# Designing a minibinder against an E. coli endonuclease

A tryptophan sits on one helix of our target, an uncharacterized endonuclease from Escherichia coli, offering a broad aromatic face to an 83-residue minibinder. Every structure and binding outcome here is computed, not measured.

Target sequence: DIHGRVVRVLDGDTIEVMDSRKAVRIRLVNIDAPEKKQDYGRWSTDMMKSLVAGKTVTVTYFQRDRYGRILGQVYAPDGMNVNQFMVRAGAAWVYEQYNTDPVLPVLQNEARQQKRGLWSDADPVPPWIWRHRK

Starting binder: SKLKKELNEVRLFIADSFFLIMKEIKKLKSPEKRKKFNKLAKKLMGFFIKEGSKVKSGTKSLEEVIKIIREKRDKKIDEIRKQ

Folding the sequences together gives this model.
């Protein structure tokens, strides 16, 4: 596990954590936040900042992606699962096809039913679709 | 646990409150006013987080914290709508 201070929040699903003396880039596994230029992307980033910026977090992981980022579950100092909270608040989508956390689809459904965050739109565009439209 | 549930509830309320403020800011026609109120909204988010932590410490009840946040949120939304 990594235990370290968050030194940078890049967007709603990517942060940098100080691991000993080097910053390590963490991609929150199983979720995909709206892009910064996408509707609700700025809000999603600000939500991540409010949860973790400047705080010591715990990151659990089993792999890196092809860009060298750690694909991880991020836990706030009080043990809250940040990946799950982002979905529950409507601040990120679940990658249904690759998802390994059975709680996430339940939380996404809750967020949809409550019209939270990105689900306040009638026809929200997933970030993986948004990225290919440009 | 009860405390974990209450912490999750206040965090969701804070997230929704911040979302509503940002939606109102987005309706402003002036880019300068949007930039101004986005800065104020981020400061207010800091207040919400600090207030919410009082549920964890037991200093205030969940109900009192939610009331304080709601009142501050609603006042800010009214201020934005008057722009």
């Amino acid at each position: 596990d990594i235990h370290g201070r968050v030194v940078r929040v890049l967007d709603g699903d990517t942060i940098e954590v100080m691991d000993s003396r080097k910053a390590v880039r963490i991609r929150l596994v199983n979720i995909d936040a709206p892009e910064k230029k996408q509707d609700y992307g700025r809000w999603s980033t600000d939500m991540m900042k409010s949860l973790v910026a400047g705080k010591t977090v715990t990151v659990t992981y089993f792999q890196r992606d092809r860009y060298g980022r750690i694909l991880g579950q991020v836990y706030a100092p009080d043990g809250m699962n940040v990946n799950q909270f982002m979905v529950r608040a409507g601040a990120a989508w679940v990658y249904e096809q690759y998802n390994t956390d059975p709680v996430l689809p339940v939380l996404q459904n809750e967020a949809r039913q409550q019209k939270r965050g990105l689900w306040s739109d009638a026809d929200p565009v997933p970030p993986w679709i948004w990225r290919h439209r440009k | 646990s009860k405390l974990k549930k209450e912490l999750n509830e206040v965090r969701l309320f804070i997230a929704d409150s911040f979302f509503l403020i940002m939606k109102e800011i987005k309706k402003l026609k002036s880019p300068e006013k949007r930039k101004k109120f986005n800065k104020l909204a981020k400061k207010l988010m800091g207040f919400f987080i600090k207030e919410g932590s009082k549920v964890k410490s037991g200093t205030k009840s969940l109900e009192e914290v939610i009331k304080i946040i709601r009142e501050k949120r609603d006042k800010k939304i009214d201020e934005i709508r008057k722009q």

That tryptophan, the target's W43, shares its helix with R42, D46, M47 and S50. The target's F85, R88 and A89 form another helical patch, and its loops supply D39, Y40, D78, M80, R116 and G117. The binder lays helix 1 across this surface, with helix 2 alongside.

Each variant is compared with the template, the best design so far. Swaps are always in the binder, and the residues they touch are the target's.

## L12I and D16T

On helix 1, L12 rests against the target's F85, R88, A89 and R116, while D16 grazes R116. It seems that these swaps, placed in the template, are highly unfavorable to predicted binding. I12 keeps the same partners and T16 meets R116, but the binder's F18 and M22 lose W43. Both new residues branch at the beta carbon, which may strain the helix.

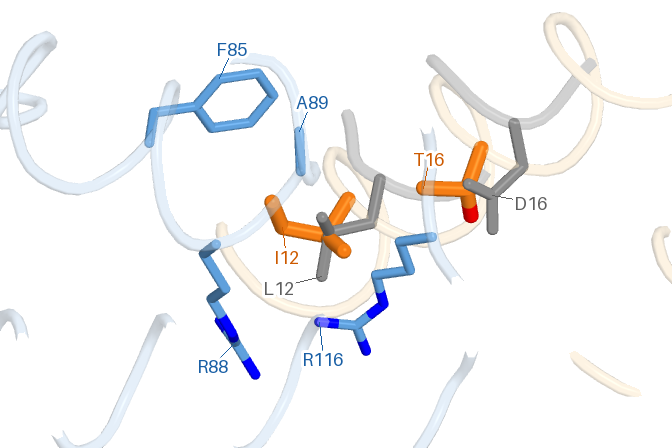
L12I and D16T near F85, R88, A89 and R116, with old side chains gray, new ones orange and target residues blue. The close-ups each come from a single predicted structure, whose polar contacts are dashed; the text goes by what most predictions agree on, which may be fewer bonds.

## N8L

N8, early in helix 1, only brushes the target's M80 and R88. Basically, N8L pushes predicted binding upward, and it joins the template. L8 settles against F85 and R88, probably because leucine suits an aromatic ring and arginine's hydrocarbon stem better than a polar amide does.

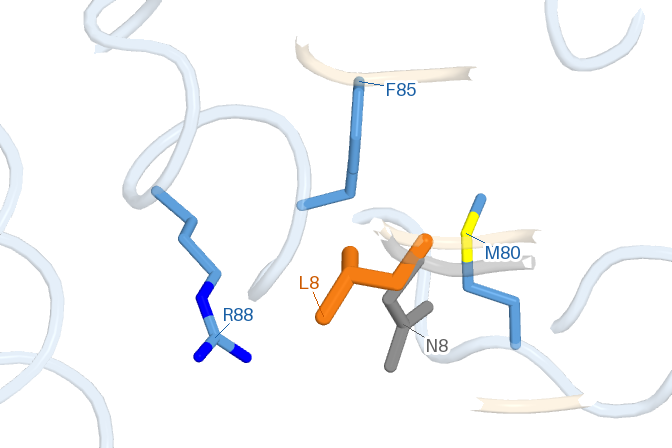
N8L beside the target's M80, F85 and R88.

## R11H and F19Y

R11 forms a salt bridge with the target's D78 and leans on M80 and F85. F19 touches Y40, W43, G117 and S120. In this binder, the pair sharply reduces predicted binding. No reliable pose emerges. Histidine lacks arginine's reach and dependable charge, but tyrosine's hydroxyl could also be responsible.

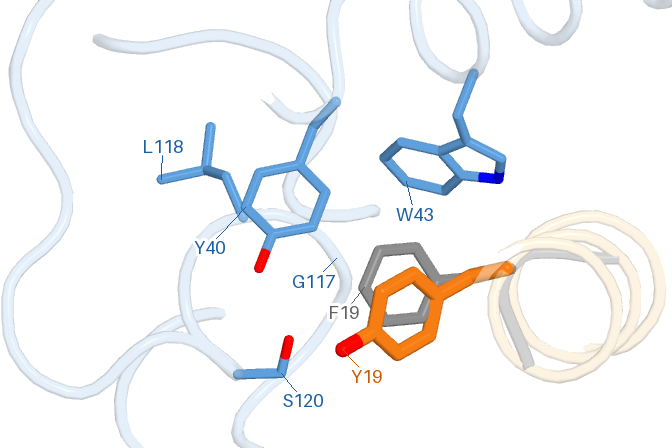
F19Y overlaid on the template's pose, near Y40, W43, G117 and S120.

## L12I and K26R

L12 lies on the target's F85 patch, and K26, farther along helix 1, pairs with D39. These swaps likely disfavor complex formation, by a large predicted margin. Both positions keep their partners, so the contacts offer no explanation. L12I is the shared suspect with the first variant, though it is never tested alone.

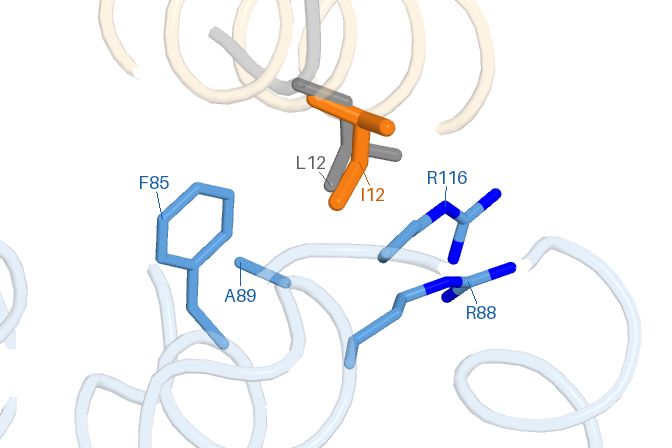
L12I against F85, R88, A89 and R116.

## F18H

F18, midway along helix 1, covers the target's W43 and D46. It seems that F18H is inconsequential for predicted binding, so the template keeps F18. H18 touches W43 and M47 and hydrogen-bonds to D46, while the binder's K42 loses its salt bridge to D46. The gain and loss may cancel.

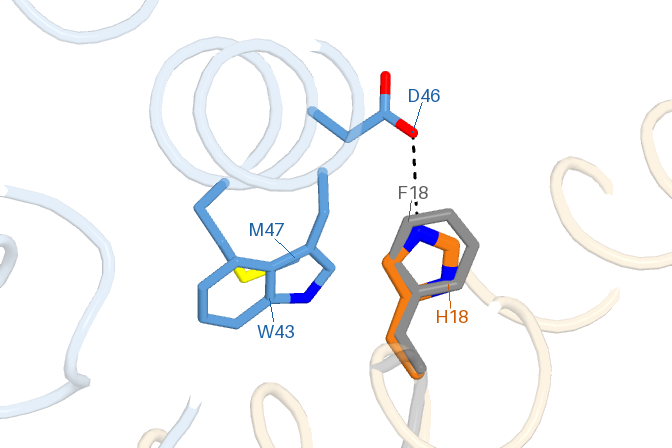
F18H with W43, D46 and M47.

## F18I and F19A

Both phenylalanines touch the target's W43, with F18 extending to D46 and F19 to Y40, G117 and S120. Basically, this pair pushes predicted binding far downward. I18 and A19 retain only W43, and the binder's M22 loses R42. The smaller side chains probably leave too much surface uncovered.

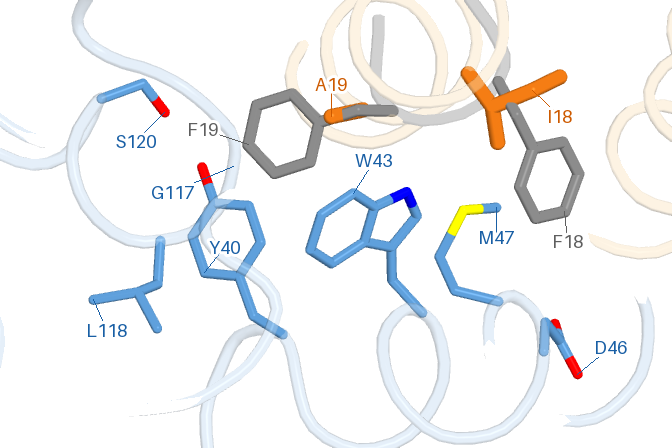
F18I and F19A around Y40, W43, D46 and G117.

## L7D, A15K and K42S

On helix 1, L7 grazes the target's D78 and A15 sits against M47. On helix 2, K42 pairs with D46 but lies near the like-charged K49. In this binder, the trio greatly reduces predicted binding. The pose becomes uncertain. A long, charged lysine may not fit alanine's space, though the other swaps could contribute.

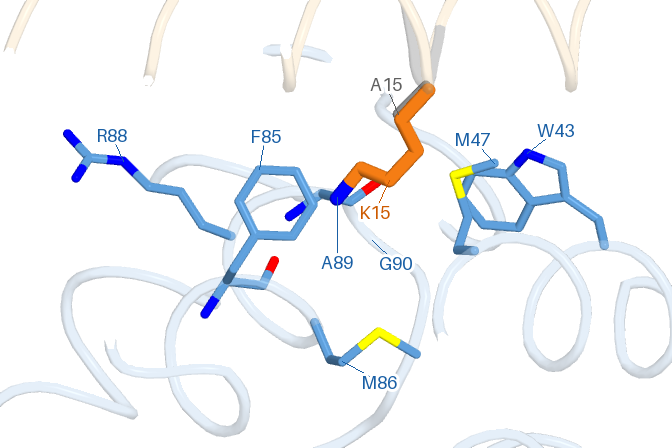
A15K overlaid on the template's pose, near W43, M47, F85 and A89.

## L8Y, F19E and M22Y

L8 touches the target's F85 and R88, F19 lies between Y40, W43 and G117, and M22 contacts R42 and W43. This combination likely disfavors complex formation, and the predicted drop is steep. Y8 adds M80, E19 hydrogen-bonds to S120 and the G117 backbone, and Y22 to the Y40 backbone. These bonds may not repay the cost of shielding glutamate from water, and the binder also loses its contact from L12 to R116 and its salt bridge to D46.

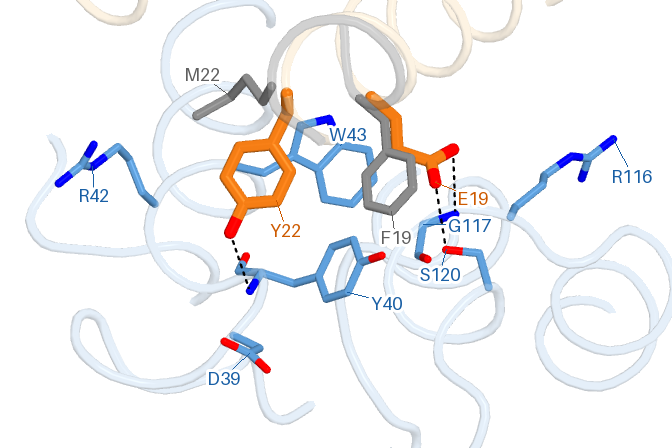
F19E and M22Y near Y40, R42, W43, G117 and S120.

## L12M, A15G and F19L

These consecutive turns of helix 1 meet the target's F85 patch, M47 and W43, respectively. It seems that the three swaps together are very unfavorable to predicted binding. The binder docks differently: L19 takes over the patch L12 held, while M12 and G15 make only glancing contact. Glycine's flexibility and the reshaped side chains may remove what holds the helix in register.

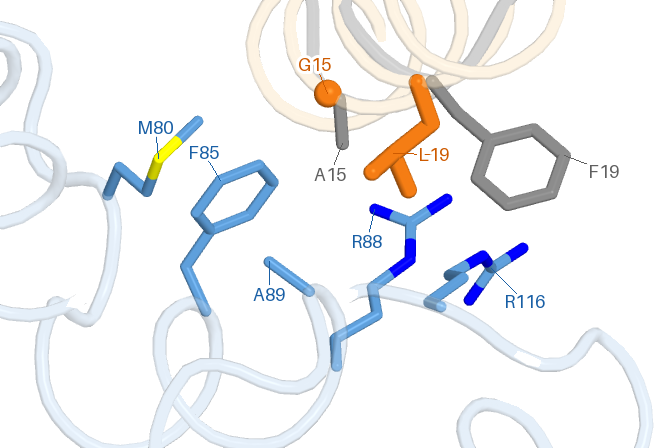
F19L and A15G near F85, R88, A89 and R116, with the old binder overlaid on the new pose.

## R11I and M22I

R11 pairs with the target's D78, and M22 lies against R42 and W43. Basically, the two isoleucines push predicted binding steeply downward. No convincing pose is found. Isoleucine cannot form the salt bridge and is shorter and stiffer than methionine, so either swap could matter.

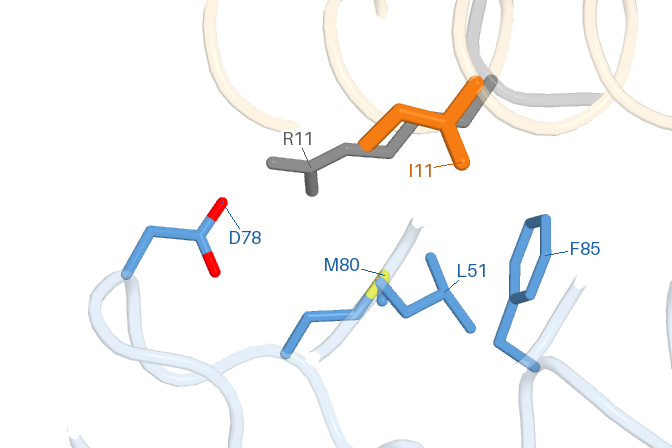
R11I overlaid on the template's pose, near L51, D78, M80 and F85.

## A15Q

A15 presents just a methyl group to the target's M47. In this binder, A15Q strongly reduces predicted binding. The pose shifts, Q15 hardly reaches M47, and the binder's L8, L12 and F18 lose R88, R116 and D46, respectively. This single swap suggests that helix 1 sits too close here to accommodate a longer side chain.

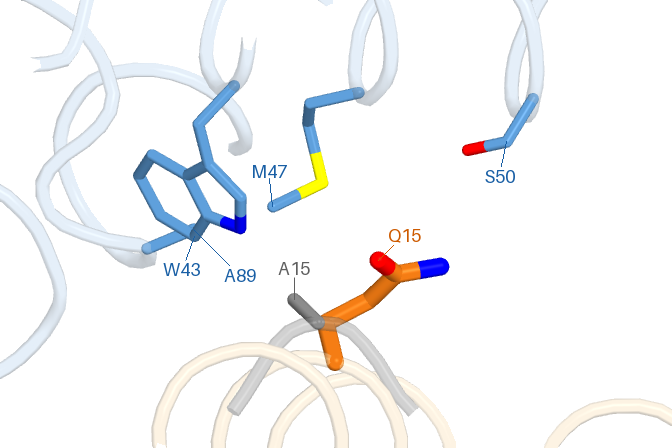
A15Q among W43, M47, S50 and A89.

## F18Y and F19L

F18 rests on the target's W43 and D46, and F19 on Y40, W43, G117 and S120. The pair likely favors complex formation, and with this predicted gain both enter the template. Y18 keeps its packing and hydrogen-bonds to D46, which the binder's K42 releases. L19 holds Y40, W43 and G117, while the binder's K23 now touches Y40 and hydrogen-bonds to S120. Leucine may make room for that lysine, but neither swap can claim the credit alone.

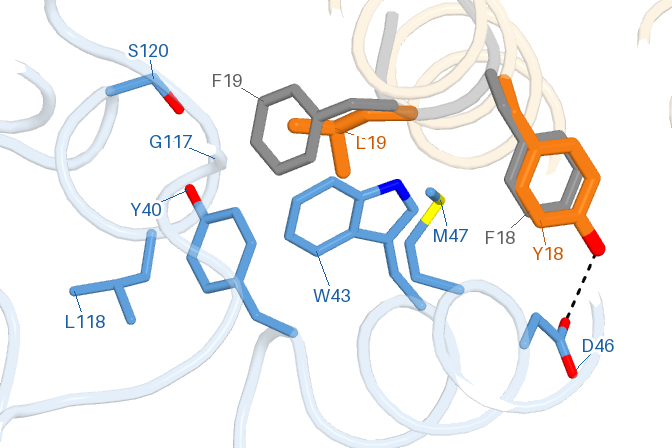
F18Y and F19L around Y40, W43, D46, G117 and S120.

## R11Y, L12D and M22I

R11 pairs with the target's D78, L12 covers the F85 patch, and M22 touches R42 and W43. It seems that this trio is severely unfavorable to predicted binding. The binder has no dependable pose, plausibly because it loses a salt bridge while placing a charge against nonpolar surface.

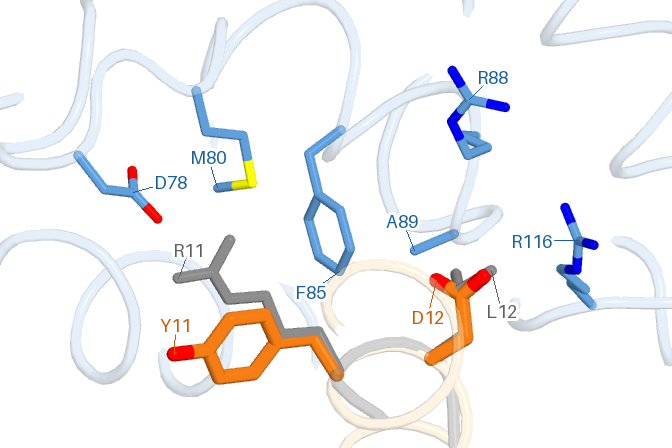
R11Y and L12D overlaid on the template's pose, near D78, M80, F85 and R88.

## N38Y and L40E

On helix 2, N38 skims the target's R42, and L40 has no lasting target contact. Basically, these swaps move predicted binding nowhere, and neither is kept. Y38 lies against R42 and hydrogen-bonds to D46, while E40 stays out of the interface. Contacts at this edge may be too exposed to add much.

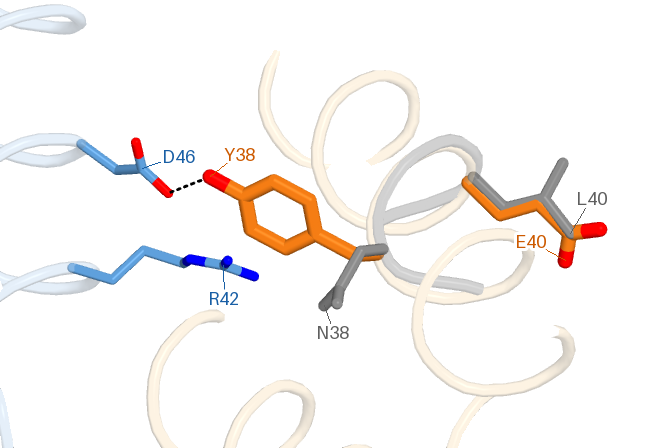
N38Y and L40E, shown with the target's R42 and D46.

## N38Y and K56N

N38 is at the fringe of the target's R42, and K56, later in helix 2, just reaches D78. In this binder, the pair does not appreciably alter predicted binding, so the template stands. Y38 again meets R42, now without the hydrogen bond. N56 loses touch with D78, suggesting that this faint contact matters little.

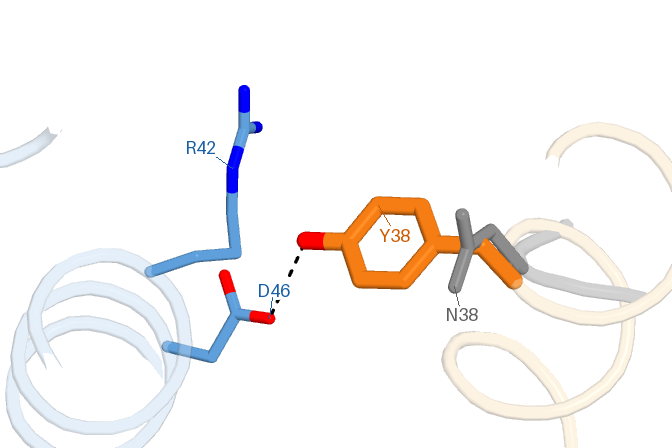
N38Y beside R42 and D46.

## E6D and N38Y

E6, on helix 1, has no regular partner on the target, and N38 brushes R42. These swaps likely leave complex formation about unchanged in the prediction, and are set aside. D6 makes no lasting contact either. Y38 still finds R42, so a reproducible contact need not be a valuable one.

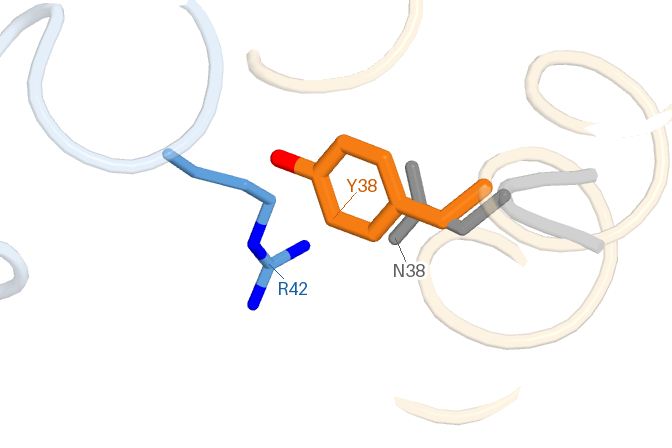
N38Y against R42.

## A15Y and K23I

A15 touches the target's M47 and makes a backbone hydrogen bond with W43, while K23 contacts Y40 and S120. It seems that these swaps are deeply unfavorable to predicted binding. Y15 reaches out to S50, L51 and F85, but the binder's R11 loses M80, M45 loses M47 and I49 loses S50. The ring probably crowds out its neighbors, and I23 also gives up both of lysine's partners.

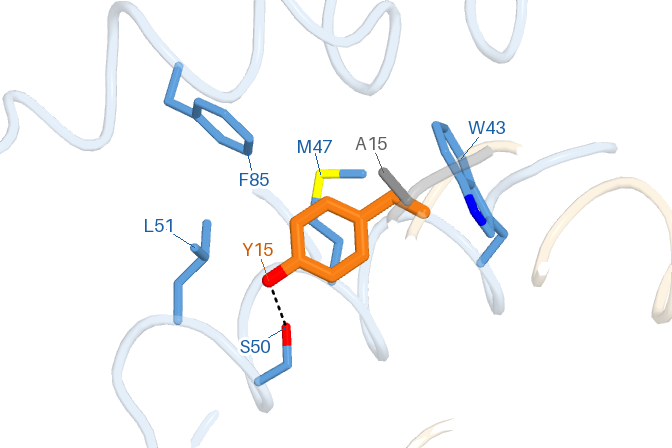
A15Y among W43, M47, S50, L51 and F85.

## R11E, A15N and L19Y

R11 pairs with the target's D78, A15 nestles against M47, and L19 touches Y40, W43 and G117. Basically, the trio sends predicted binding far downward. No pose is trustworthy. Glutamate should repel D78, and the larger residues at 15 and 19 may add crowding.

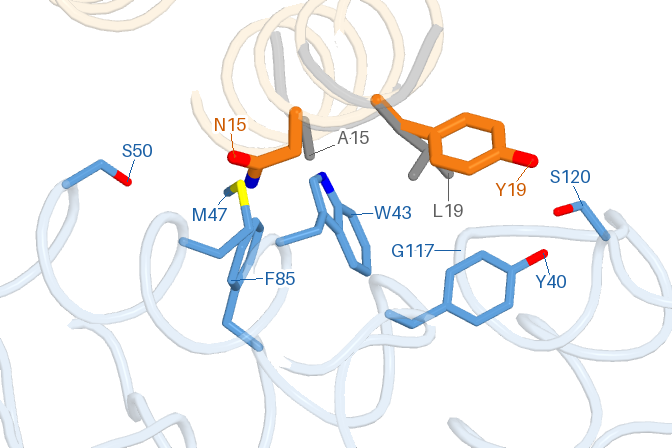
A15N and L19Y overlaid on the template's pose, near Y40, W43, M47 and G117.

## N38Y, M45L and I49V

On helix 2, N38 grazes the target's R42, M45 touches M47, and I49 rests on S50. In this binder, the three swaps boost predicted binding, and all join the template. Y38 meets R42, L45 spans D46, M47 and S50, and V49 largely withdraws from S50. The binder's Y18 also gains M47. Since earlier N38Y variants change little, the benefit probably involves repacking at 45 and 49, whose effects cannot be separated.

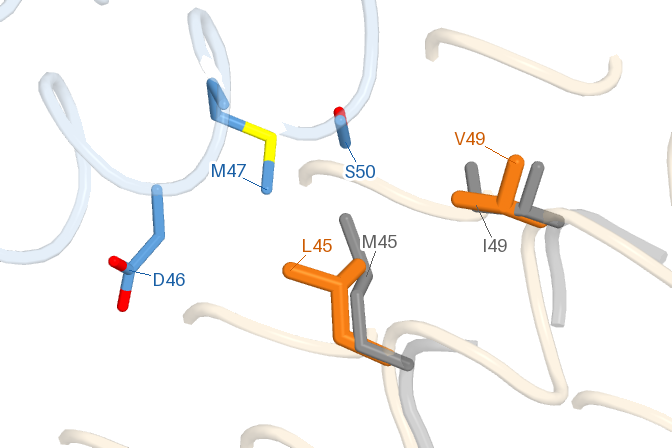
M45L and I49V beside D46, M47 and S50.

## What the predictions favor

The best design carries N8L, F18Y, F19L, N38Y, M45L and I49V. Its modelled interface is confident, and its predicted binding is far better than that of the starting binder.

Final binder: SKLKKELLEVRLFIADSYLLIMKEIKKLKSPEKRKKFYKLAKKLLGFFVKEGSKVKSGTKSLEEVIKIIREKRDKKIDEIRKQ

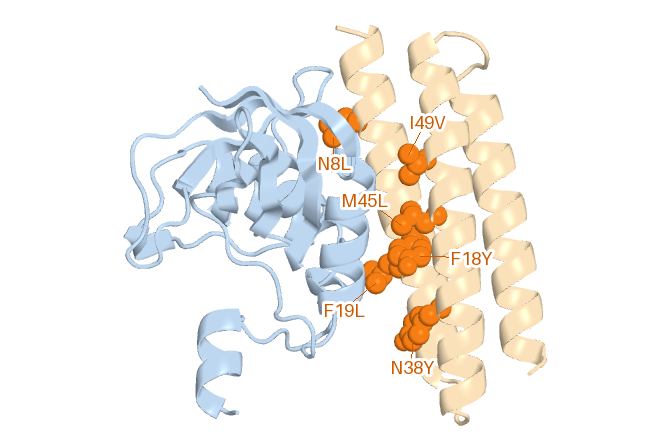
The final complex, with the target pale blue, the binder pale orange and side chains that differ from the start as orange spheres.

The predictions favor a nonpolar stripe along helix 1. Leucines at binder positions 8 and 12 cover the target's F85 and R88, and alanine at 15 allows a close approach to M47. Around the target's W43, they favor a ring at 18 that can also hydrogen-bond to D46, leucine at 19 and methionine at 22. On helix 2, leucine at 45 paired with valine at 49 suits the surface by M47 and S50, while tyrosine at 38 looks optional.

Long, positive side chains border the stripe: the binder's R11 pairs with the target's D78, K26 pairs with D39, and K23 reaches S120.

Avoid enlarging position 15, where a lone swap is enough to cause a large predicted loss. Every variant that replaces R11, L12 or M22, or puts alanine, glutamate or tyrosine at 19, also fares much worse, although those warnings rest on combined swaps.